Shaping an antibody against a bacterial Hsp20 protein

How can one antibody satisfy a surface on which acids, bases and greasy side chains lie close together? That was the problem posed by a largely helical site on a bacterial Hsp20/alpha crystallin family protein. Covering nonpolar surface generally pays, but burying a charge without a partner carries a cost.

The target sequence: MAEALDVDAMLQRFRDRSVAVKKRNLPPVAGPERTRLIQQAQLDFQDFAIVGDAEATLEDGILTLRVDLRPPDARGD

The starting antibody Fv: VH: QVQLVQSGAEVKKPGASVKVSCKGSGYKFTMNFFHWVRQAPGQRLEWIGEIVSGATYTYYNQKFKGRVTLTVDISASTAYMELSSLRSEDTAVYYCARSPGLSLNGDNFDVWGQGTLVTVSS VL: DVVMTQSPLSLPVTPGEPASISCRSSQSLLNLFGNSVLNWYLQKPGQSPQLLIYGASNRASGVPDRFSGSGSGTDFTLKISRVEAEDVGVYYCMQSTLGPYTFGQGTKVEIK

Modelled complex:
Amino acid sequence: MAEALDVDAMLQRFRDRSVAVKKRNLPPVAGPERTRLIQQAQLDFQDFAIVGDAEATLEDGILTLRVDLRPPDARGD
Amino acid sequence: QVQLVQSGAEVKKPGASVKVSCKGSGYKFTMNFFHWVRQAPGQRLEWIGEIVSGATYTYYNQKFKGRVTLTVDISASTAYMELSSLRSEDTAVYYCARSPGLSLNGDNFDVWGQGTLVTVSS
Amino acid sequence: DVVMTQSPLSLPVTPGEPASISCRSSQSLLNLFGNSVLNWYLQKPGQSPQLLIYGASNRASGVPDRFSGSGSGTDFTLKISRVEAEDVGVYYCMQSTLGPYTFGQGTKVEIK
Repeated sequence: MAEALDVDAMLQRFRDRSVAVKKRNLPPVAGPERTRLIQQAQLDFQDFAIVGDAEATLEDGILTLRVDLRPPDARGD
Repeated sequence: QVQLVQSGAEVKKPGASVKVSCKGSGYKFTMNFFHWVRQAPGQRLEWIGEIVSGATYTYYNQKFKGRVTLTVDISASTAYMELSSLRSEDTAVYYCARSPGLSLNGDNFDVWGQGTLVTVSS
Repeated sequence: DVVMTQSPLSLPVTPGEPASISCRSSQSLLNLFGNSVLNWYLQKPGQSPQLLIYGASNRASGVPDRFSGSGSGTDFTLKISRVEAEDVGVYYCMQSTLGPYTFGQGTKVEIK
């Protein structure tokens, strides 16, 4: 299983999914359906982007994904 | 400090190609949208296209489709724009710019390169 | 393509006076996330553009609080509460909701 998993390709797929969400146009819907679509798009984009931006290690069959969610000023940028 | 540093000025003849580089530093290079924008003398800014580092996405302004190619070399932290079949009206300053990939506020160009003058003359 | 129209195109000012620049888009700039993606840039003489305002009303890092943006949908305004000499240059609005992304004509702000 670990040797068959291409971690870089997996992260690539998440990055591609995040970009695909971000580049969709707002569909012509109204009311509660519009609100629901916006909320789901925000979650999809954020979830895919967070995973896609991870630093990954695969050691002894254990996949570790590290994501720094601190604001830029807390990182010392 | 977050920076984008572009390659130097170019003088080209009509029909030639130019490739402008844009090297990033001071931030994580993956998952950023890189944009190319040009400004002909006395004209407004004109968006050329975008590419995402670490993704397979590109999008070109149709005005340049067929003549422009955007690429990224992640290991060199460098984005490239190649414009072919140059014409005199392509004389402009070419800027690279970046927007962070995690923003819900669309693509804001928060860092710009210094610009690269491309002159096309016979 | 979305057409961005700025007004005025030339804006002579005296330092200390307020300034206001209008930007209108030919289509709504709301994106999938419900934000109006209208950005303001300043290009000082001889320099690259710099981001002032993103998402219609958010000041970019390091931008003085005398700059403010407002508006949504199709009508947007950039205000400078007290113009300083260093604020001279060309101001551009840009939409990044619908590709190709497009800029306004520019508003040249200069000392009178």

Nothing was measured in a laboratory; structures and outcomes alike were computed predictions. Antibody residues are labelled heavy or light, and all others belong to the target. Numbering runs sequentially along each chain and follows no antibody scheme. Each round began from the parent, the best design up to that point.

1. We began with heavy p.Phe33Tyr and heavy p.Leu102Arg. The phenylalanine, in CDR-H1, lay against the target's Val19, Lys22 and Lys23, and the leucine, in CDR-H3, against Ala49. As a result of the pair, predicted affinity was gained, and this became the parent. The tyrosine kept only Lys22. The arginine covered Ala49, Ile50 and Asp53, forming a salt bridge with Asp53 and a hydrogen bond to the Asp68 backbone, despite the like charge of nearby Arg75. Heavy Arg98 also paired with Asp77. The longer reach at heavy 102 probably helped, though neither substitution was tested alone.

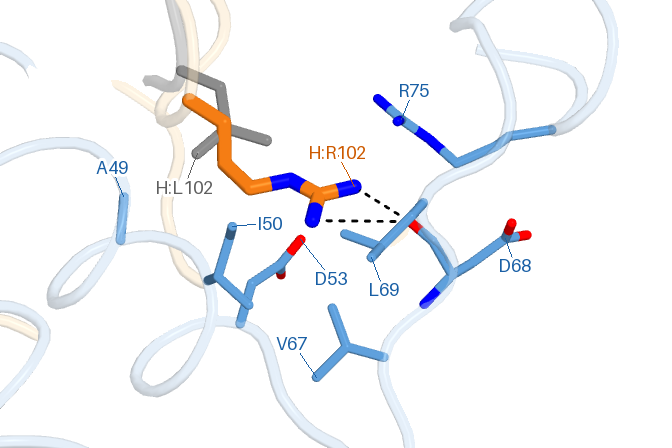
Heavy p.Leu102Arg, with the old side chain gray, the new one orange, and target residues including Ala49, Ile50, Asp53 and Asp68 blue. The close-ups each come from a single predicted structure, whose polar contacts are dashed; some don't hold up in repeat predictions, and the text doesn't count them.

2. Next came heavy p.Met31Gln, heavy p.Tyr57Phe, light p.Phe33Asn and light p.Gly34Phe. The methionine touched Arg15, Ala49 and Asp53, and the tyrosine Val19 and Lys23. In CDR-L1, the phenylalanine nestled among Val21, Lys22, Ala41, Gln42 and Phe45, while the glycine grazed Ile38. Predicted target engagement fell far below the parent's. No reliable pose emerged, so the loss of light Phe33's packing was only one plausible cause.

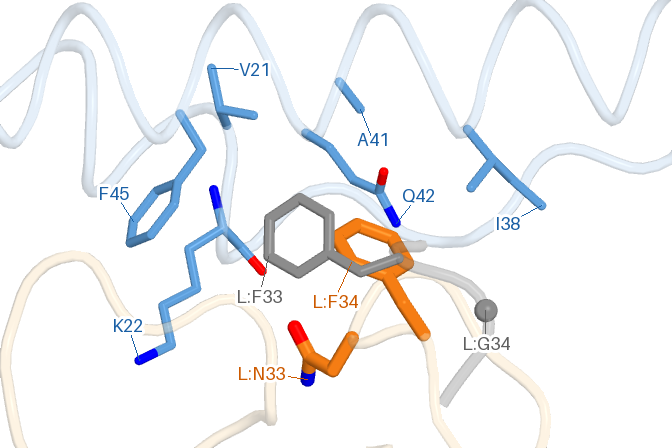
Light p.Phe33Asn and p.Gly34Phe, overlaid on the parent's pose, near target Val21, Ile38, Gln42 and Phe45.

3. This round combined heavy p.Lys28Arg and light p.Val37Ala with two reversions, heavy p.Tyr33Phe and heavy p.Arg102Leu. The lysine paired with Asp53, the valine had no lasting contact, the tyrosine touched Lys22, and the arginine reached Ala49, Ile50, Asp53 and Asp68. Scoring the model suggested poorer binding. Heavy Phe33 recovered Val19 and Lys23, but heavy Leu102 and Arg28 only skimmed the target, and heavy Met31 left Ala49 and Asp53. A loosened hold around Asp53 seemed the likely reason.

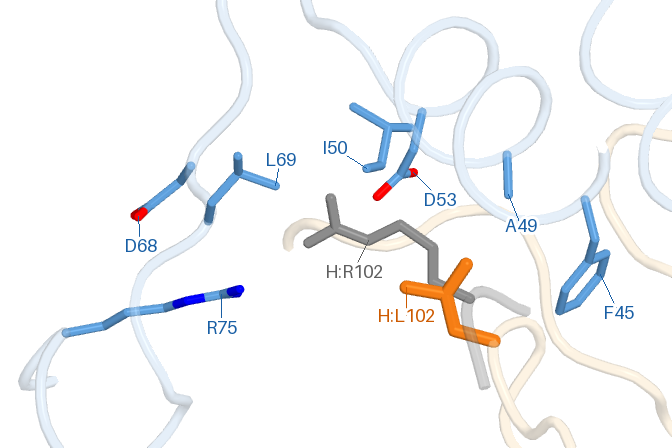
Heavy p.Arg102Leu beside target Phe45, Ala49, Ile50 and Asp53.

4. In CDR-H2, heavy p.Val52Trp and heavy p.Tyr57Ile replaced two residues resting on Val19, the tyrosine also touching Lys23. Modelled binding under these substitutions was severely impaired, and the antibody could not be placed with confidence. Tryptophan may have crowded the helix, or isoleucine may have failed to replace the ring's broad face.

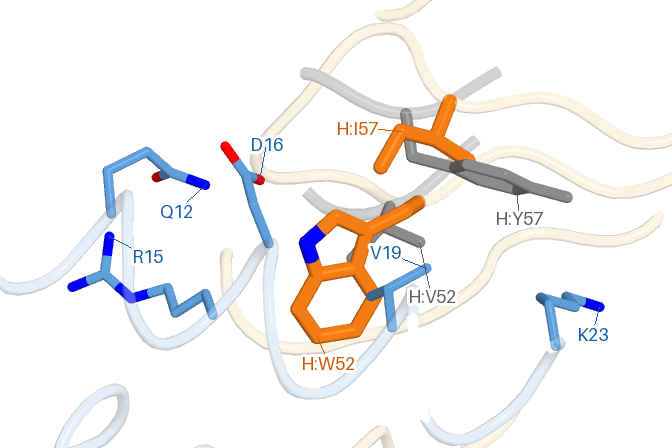
Heavy p.Tyr57Ile and p.Val52Trp facing target Asp16, Val19 and Lys23.

5. Heavy p.Ser53Lys changed a serine that brushed Arg15, and heavy p.Arg102Gly removed the side chain spanning Ala49, Ile50 and Asp53. Together they were predicted to render the antibody a far weaker binder. With no trustworthy pose, we could only suspect repulsion between the lysine and Arg15, lost packing in a floppier CDR-H3, or both.

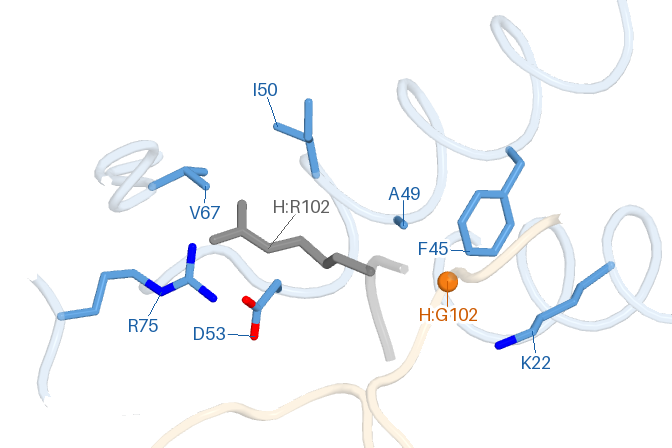
Heavy p.Arg102Gly, overlaid on the parent's pose, near target Ala49, Ile50 and Asp53.

6. Then came heavy p.Met31Phe and light p.Gly99Asp. The methionine lay against Arg15, Ala49 and Asp53; the glycine, in CDR-L3, made no steady contact. With both applied, predicted binding was enhanced, and this became the parent. The ring kept the methionine's partners and added Gly52, and heavy Tyr33 picked up Val19. The aspartate formed a salt bridge with Lys23, which heavy Asp107 gave up. Fuller packing, a better-placed acid, or both could have accounted for the gain.

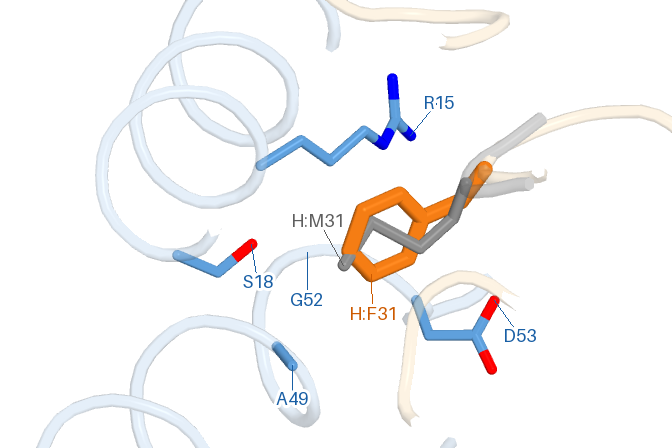
Heavy p.Met31Phe among target Arg15, Ala49, Gly52 and Asp53.

7. Heavy p.Ala55Ser altered an alanine at the fringe of Gln12, Arg15 and Asp16, and heavy p.Leu104Phe a leucine lying on Gln42, Phe45 and Gln46. As a result, predicted affinity was neither appreciably gained nor lost, and the parent stayed. The serine hydrogen-bonded to Asp16, while the phenylalanine held Gln42 and Phe45 but missed Gln46, and light Leu32 slipped off Val21. Small gains and losses perhaps cancelled.

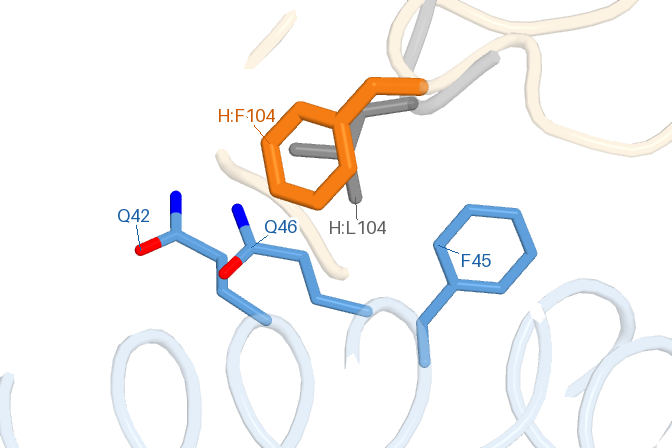
Heavy p.Leu104Phe beside target Gln42, Phe45 and Gln46.

8. Heavy p.Phe31Tyr added a hydroxyl to the ring touching Arg15, Ala49, Gly52 and Asp53, and heavy p.Val52Lys replaced the valine on Val19. The computed effect on target engagement was a large reduction, with no dependable pose. A charge probably suited nonpolar Val19 poorly, and the hydroxyl may have lacked room or a partner.

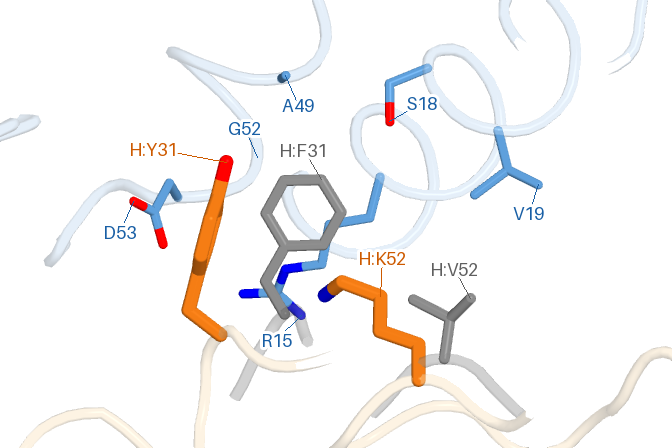
Heavy p.Phe31Tyr and p.Val52Lys, overlaid on the parent's pose, near target Arg15, Val19, Gly52 and Asp53.

9. The next pair was heavy p.Gly54Trp and light p.Phe33Ser. The glycine's backbone hydrogen-bonded to Arg15, and the phenylalanine filled the patch around Val21, Ala41 and Phe45. Scoring the prediction suggested much poorer binding, and no convincing arrangement was found. Serine presumably left that patch uncovered, while tryptophan may have distorted a backbone shape that glycine allowed.

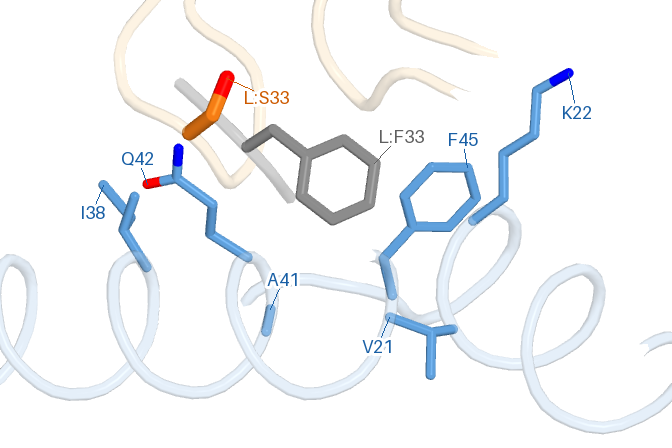
Light p.Phe33Ser among target Val21, Lys22, Ala41, Gln42 and Phe45.

10. Heavy p.Arg102Phe exchanged the arginine bonded to Asp53 and Asp68, and light p.Leu32Ile reshaped a leucine touching Val21, Arg24, Leu26 and Ala41. Predicted binding was roughly preserved, and the parent stayed. The isoleucine traded Val21 for Lys22, and the phenylalanine lay against Phe45, Ala49 and Asp53. The arginine's salt bridge thus looked replaceable, perhaps because ring packing and relief from repulsion by Arg75 compensated.

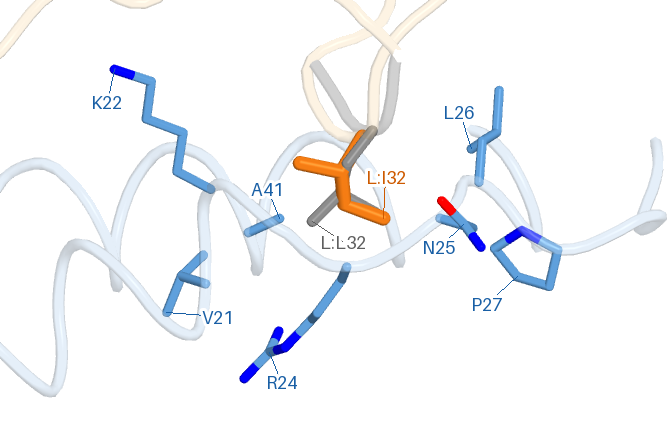
Light p.Leu32Ile beside target Val21, Lys22, Arg24, Leu26 and Ala41.

11. Heavy p.Arg102Lys shortened the base stretched across Ala49, Ile50 and Asp53, and heavy p.Ser103Tyr enlarged a serine that grazed Lys22 and Phe45. By the prediction, these may have left the antibody less potent at binding. The lysine kept the bonds to Asp53 and Asp68 but lost Ala49 and Ile50, while the tyrosine reached Pro72 and hydrogen-bonded to Arg75. Perhaps charge could not make up for lost packing, or the tyrosine shifted the loop.

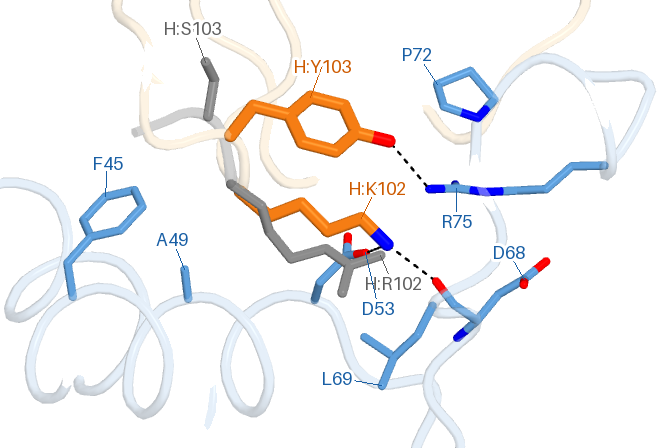
Heavy p.Arg102Lys and p.Ser103Tyr near target Asp53, Asp68, Pro72 and Arg75.

12. Four heavy substitutions came together: p.Phe31Leu, p.Val52Met, p.Thr56Tyr and p.Arg102Asp. The phenylalanine and arginine both touched Ala49 and Asp53, the valine met Val19, and the threonine touched Gln12 and hydrogen-bonded to Asp16. With these applied, expected binding was greatly reduced, and the pose was unresolved. An acid facing Asp53 was a natural suspect, but any of the four could have contributed.

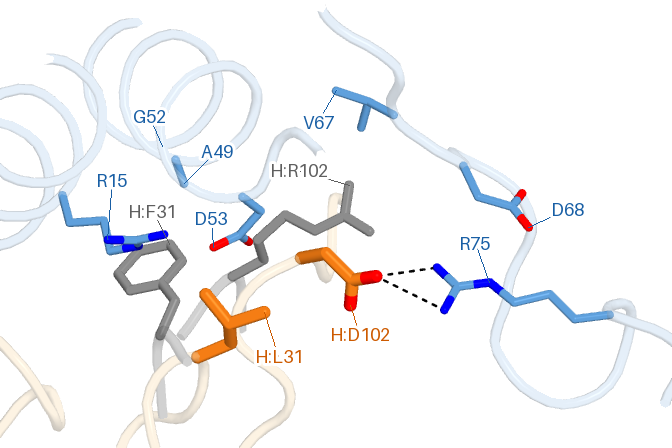
Heavy p.Arg102Asp and p.Phe31Leu near target Arg15, Ala49, Asp53 and Asp68.

13. In CDR-L1, light p.Asn31Val replaced an asparagine just brushing Leu26, and light p.Phe33Tyr extended the ring seated among Val21, Lys22, Ala41, Gln42 and Phe45. As a result, much predicted affinity was lost, along with any reliable placement. That snug patch may not have tolerated a hydroxyl, or the asparagine may have been supporting the loop's shape.

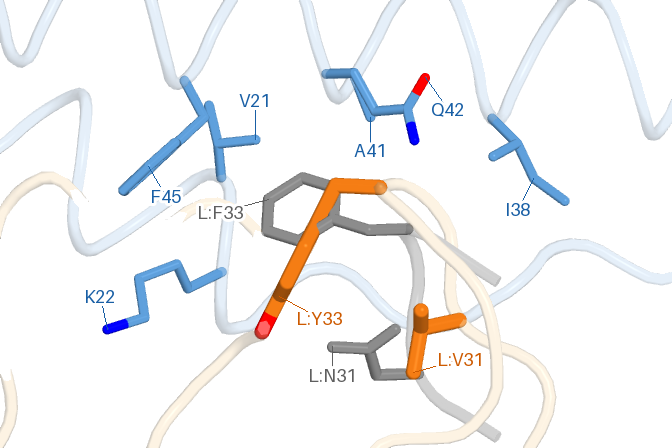
Light p.Phe33Tyr and p.Asn31Val with target Val21, Ala41, Gln42 and Phe45.

14. Heavy p.Arg102Tyr and heavy p.Leu104Tyr replaced the arginine on Ala49, Ile50 and Asp53 and the leucine on Gln42, Phe45 and Gln46. Modelled target engagement was reduced relative to the parent. Heavy Tyr104 hydrogen-bonded to Gln46 and the Gln42 backbone, but heavy Tyr102 kept only Ala49. Unlike phenylalanine at that position, it missed Asp53, which may have outweighed the new bonds.

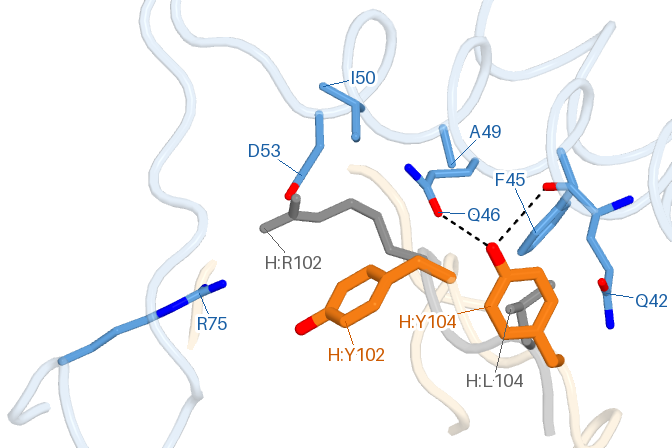
Heavy p.Arg102Tyr and p.Leu104Tyr along target Gln42, Phe45, Gln46, Ala49 and Asp53.

15. Heavy p.Lys28Arg, heavy p.Ala55Ser and heavy p.Gly101Lys joined light p.Leu32Ile. The lysine paired with Asp53 and Glu55, the alanine skimmed Gln12, Arg15 and Asp16, the glycine grazed Phe45 and Ala49, and the leucine touched Val21, Arg24, Leu26 and Ala41. Scoring the model suggested better binding, and this became the parent. Heavy Lys101 formed salt bridges with Asp53 and Asp77, heavy Arg28 kept both acids and leaned on Glu55, and heavy Val2 and Arg98 gained contacts with the target's tail. Heavy Ser55 remained peripheral, and light Ile32 touched Lys22, Arg24 and Leu26. Since the other three substitutions had appeared in rounds without a gain, heavy Lys101 was a plausible contributor, though it was never isolated.

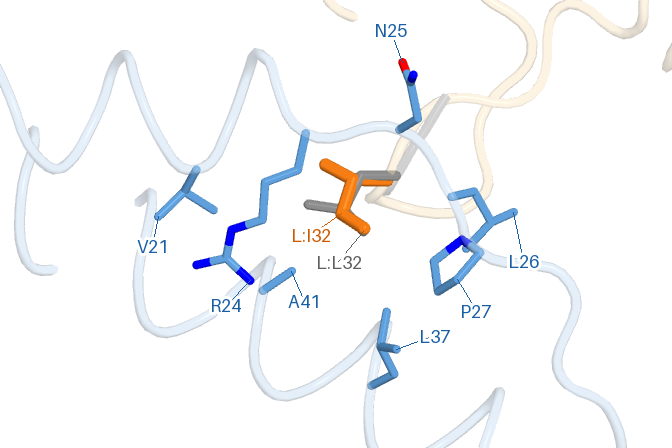
Light p.Leu32Ile near target Val21, Arg24, Leu26 and Ala41.

16. Heavy p.Phe31Tyr returned, now with heavy p.Asp107Arg. The ring lay among Arg15, Ala49, Gly52 and Asp53, and the aspartate paired with Lys22. Predicted binding under this pair was badly impaired, leaving no credible pose. Reversing a charge beside Lys22 probably brought repulsion, although the tyrosine, present in both this setback and round 8, also remained suspect.

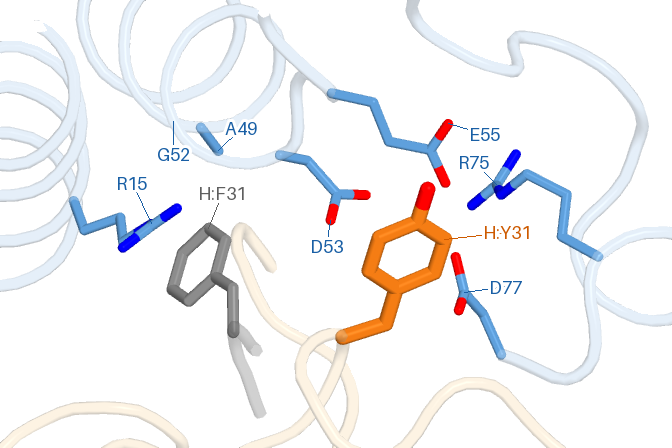
Heavy p.Phe31Tyr, overlaid on the parent's pose, near target Arg15, Ala49, Gly52 and Asp53.

17. Heavy p.Lys101Asn and heavy p.Arg102Ala neutralized two bases paired with Asp53; the lysine also reached Asp77, and the arginine Ile50, Asp68 and Arg75. The pair was predicted to make the antibody a less potent binder than its parent. The asparagine managed a hydrogen bond to Asp53, the alanine scarcely met Phe45 and Ala49, and heavy Val2 and Arg98 lost contacts with the tail. Losing both charge and reach was the likely cause.

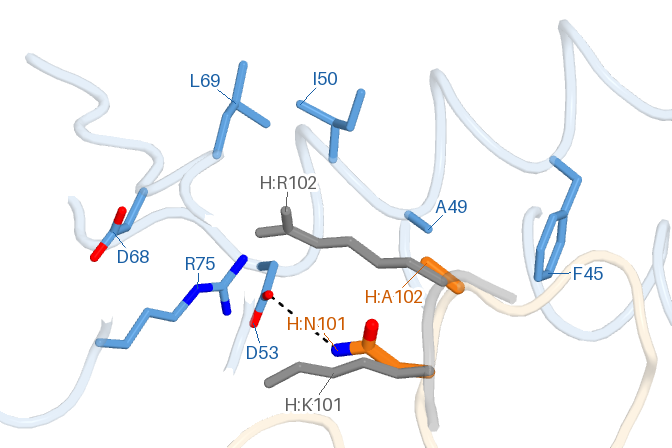
Heavy p.Arg102Ala and p.Lys101Asn near target Ala49, Ile50, Asp53 and Arg75.

The best design overall came from round 15, with a confidently modelled interface and far better predicted binding than the start. It carried heavy p.Lys28Arg, p.Met31Phe, p.Phe33Tyr, p.Ala55Ser, p.Gly101Lys and p.Leu102Arg, together with light p.Leu32Ile and p.Gly99Asp.

Its sequence: VH: QVQLVQSGAEVKKPGASVKVSCKGSGYRFTFNYFHWVRQAPGQRLEWIGEIVSGSTYTYYNQKFKGRVTLTVDISASTAYMELSSLRSEDTAVYYCARSPKRSLNGDNFDVWGQGTLVTVSS VL: DVVMTQSPLSLPVTPGEPASISCRSSQSLLNIFGNSVLNWYLQKPGQSPQLLIYGASNRASGVPDRFSGSGSGTDFTLKISRVEAEDVGVYYCMQSTLDPYTFGQGTKVEIK

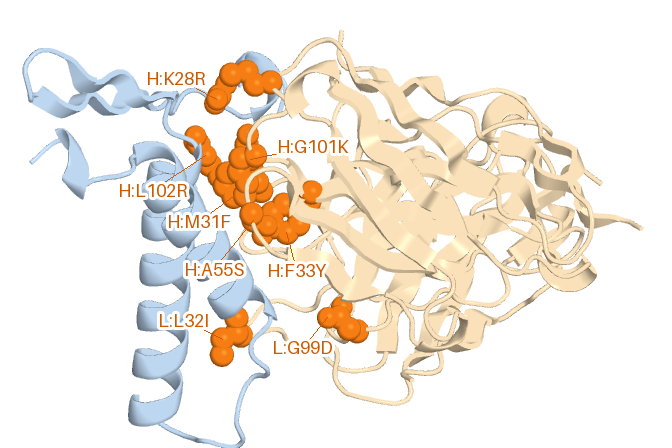
The whole final complex, with the target pale blue, the antibody pale orange, and side chains that differ from the start as orange spheres.

So what did this target want? The predictions favored charges matched patch by patch. Bases at heavy 28, 101 and 102 faced the acidic region of Asp53, Glu55 and Asp77, while acids at heavy 50, heavy 107 and light 99 faced Lys22 and Lys23. Heavy 102 seemed to need broad packing that reached Asp53, which arginine supplied and phenylalanine, in one combination, roughly matched.

Between the charges, the predictions favored phenylalanine at light 33 and heavy 31, compact heavy Val52 with tyrosines at heavy 33 and 57 around Val19, and nonpolar side chains at heavy 104 and light 32. Heavy Gly54 and Thr56 provided hydrogen bonds to Arg15 and Asp16.

They disfavored designs that altered either phenylalanine, even by a hydroxyl, put bulk or positive charge into CDR-H2, cut heavy 102 short, or reversed a paired charge. Because every round combined substitutions, those warnings were firmer for the combinations than for any single residue.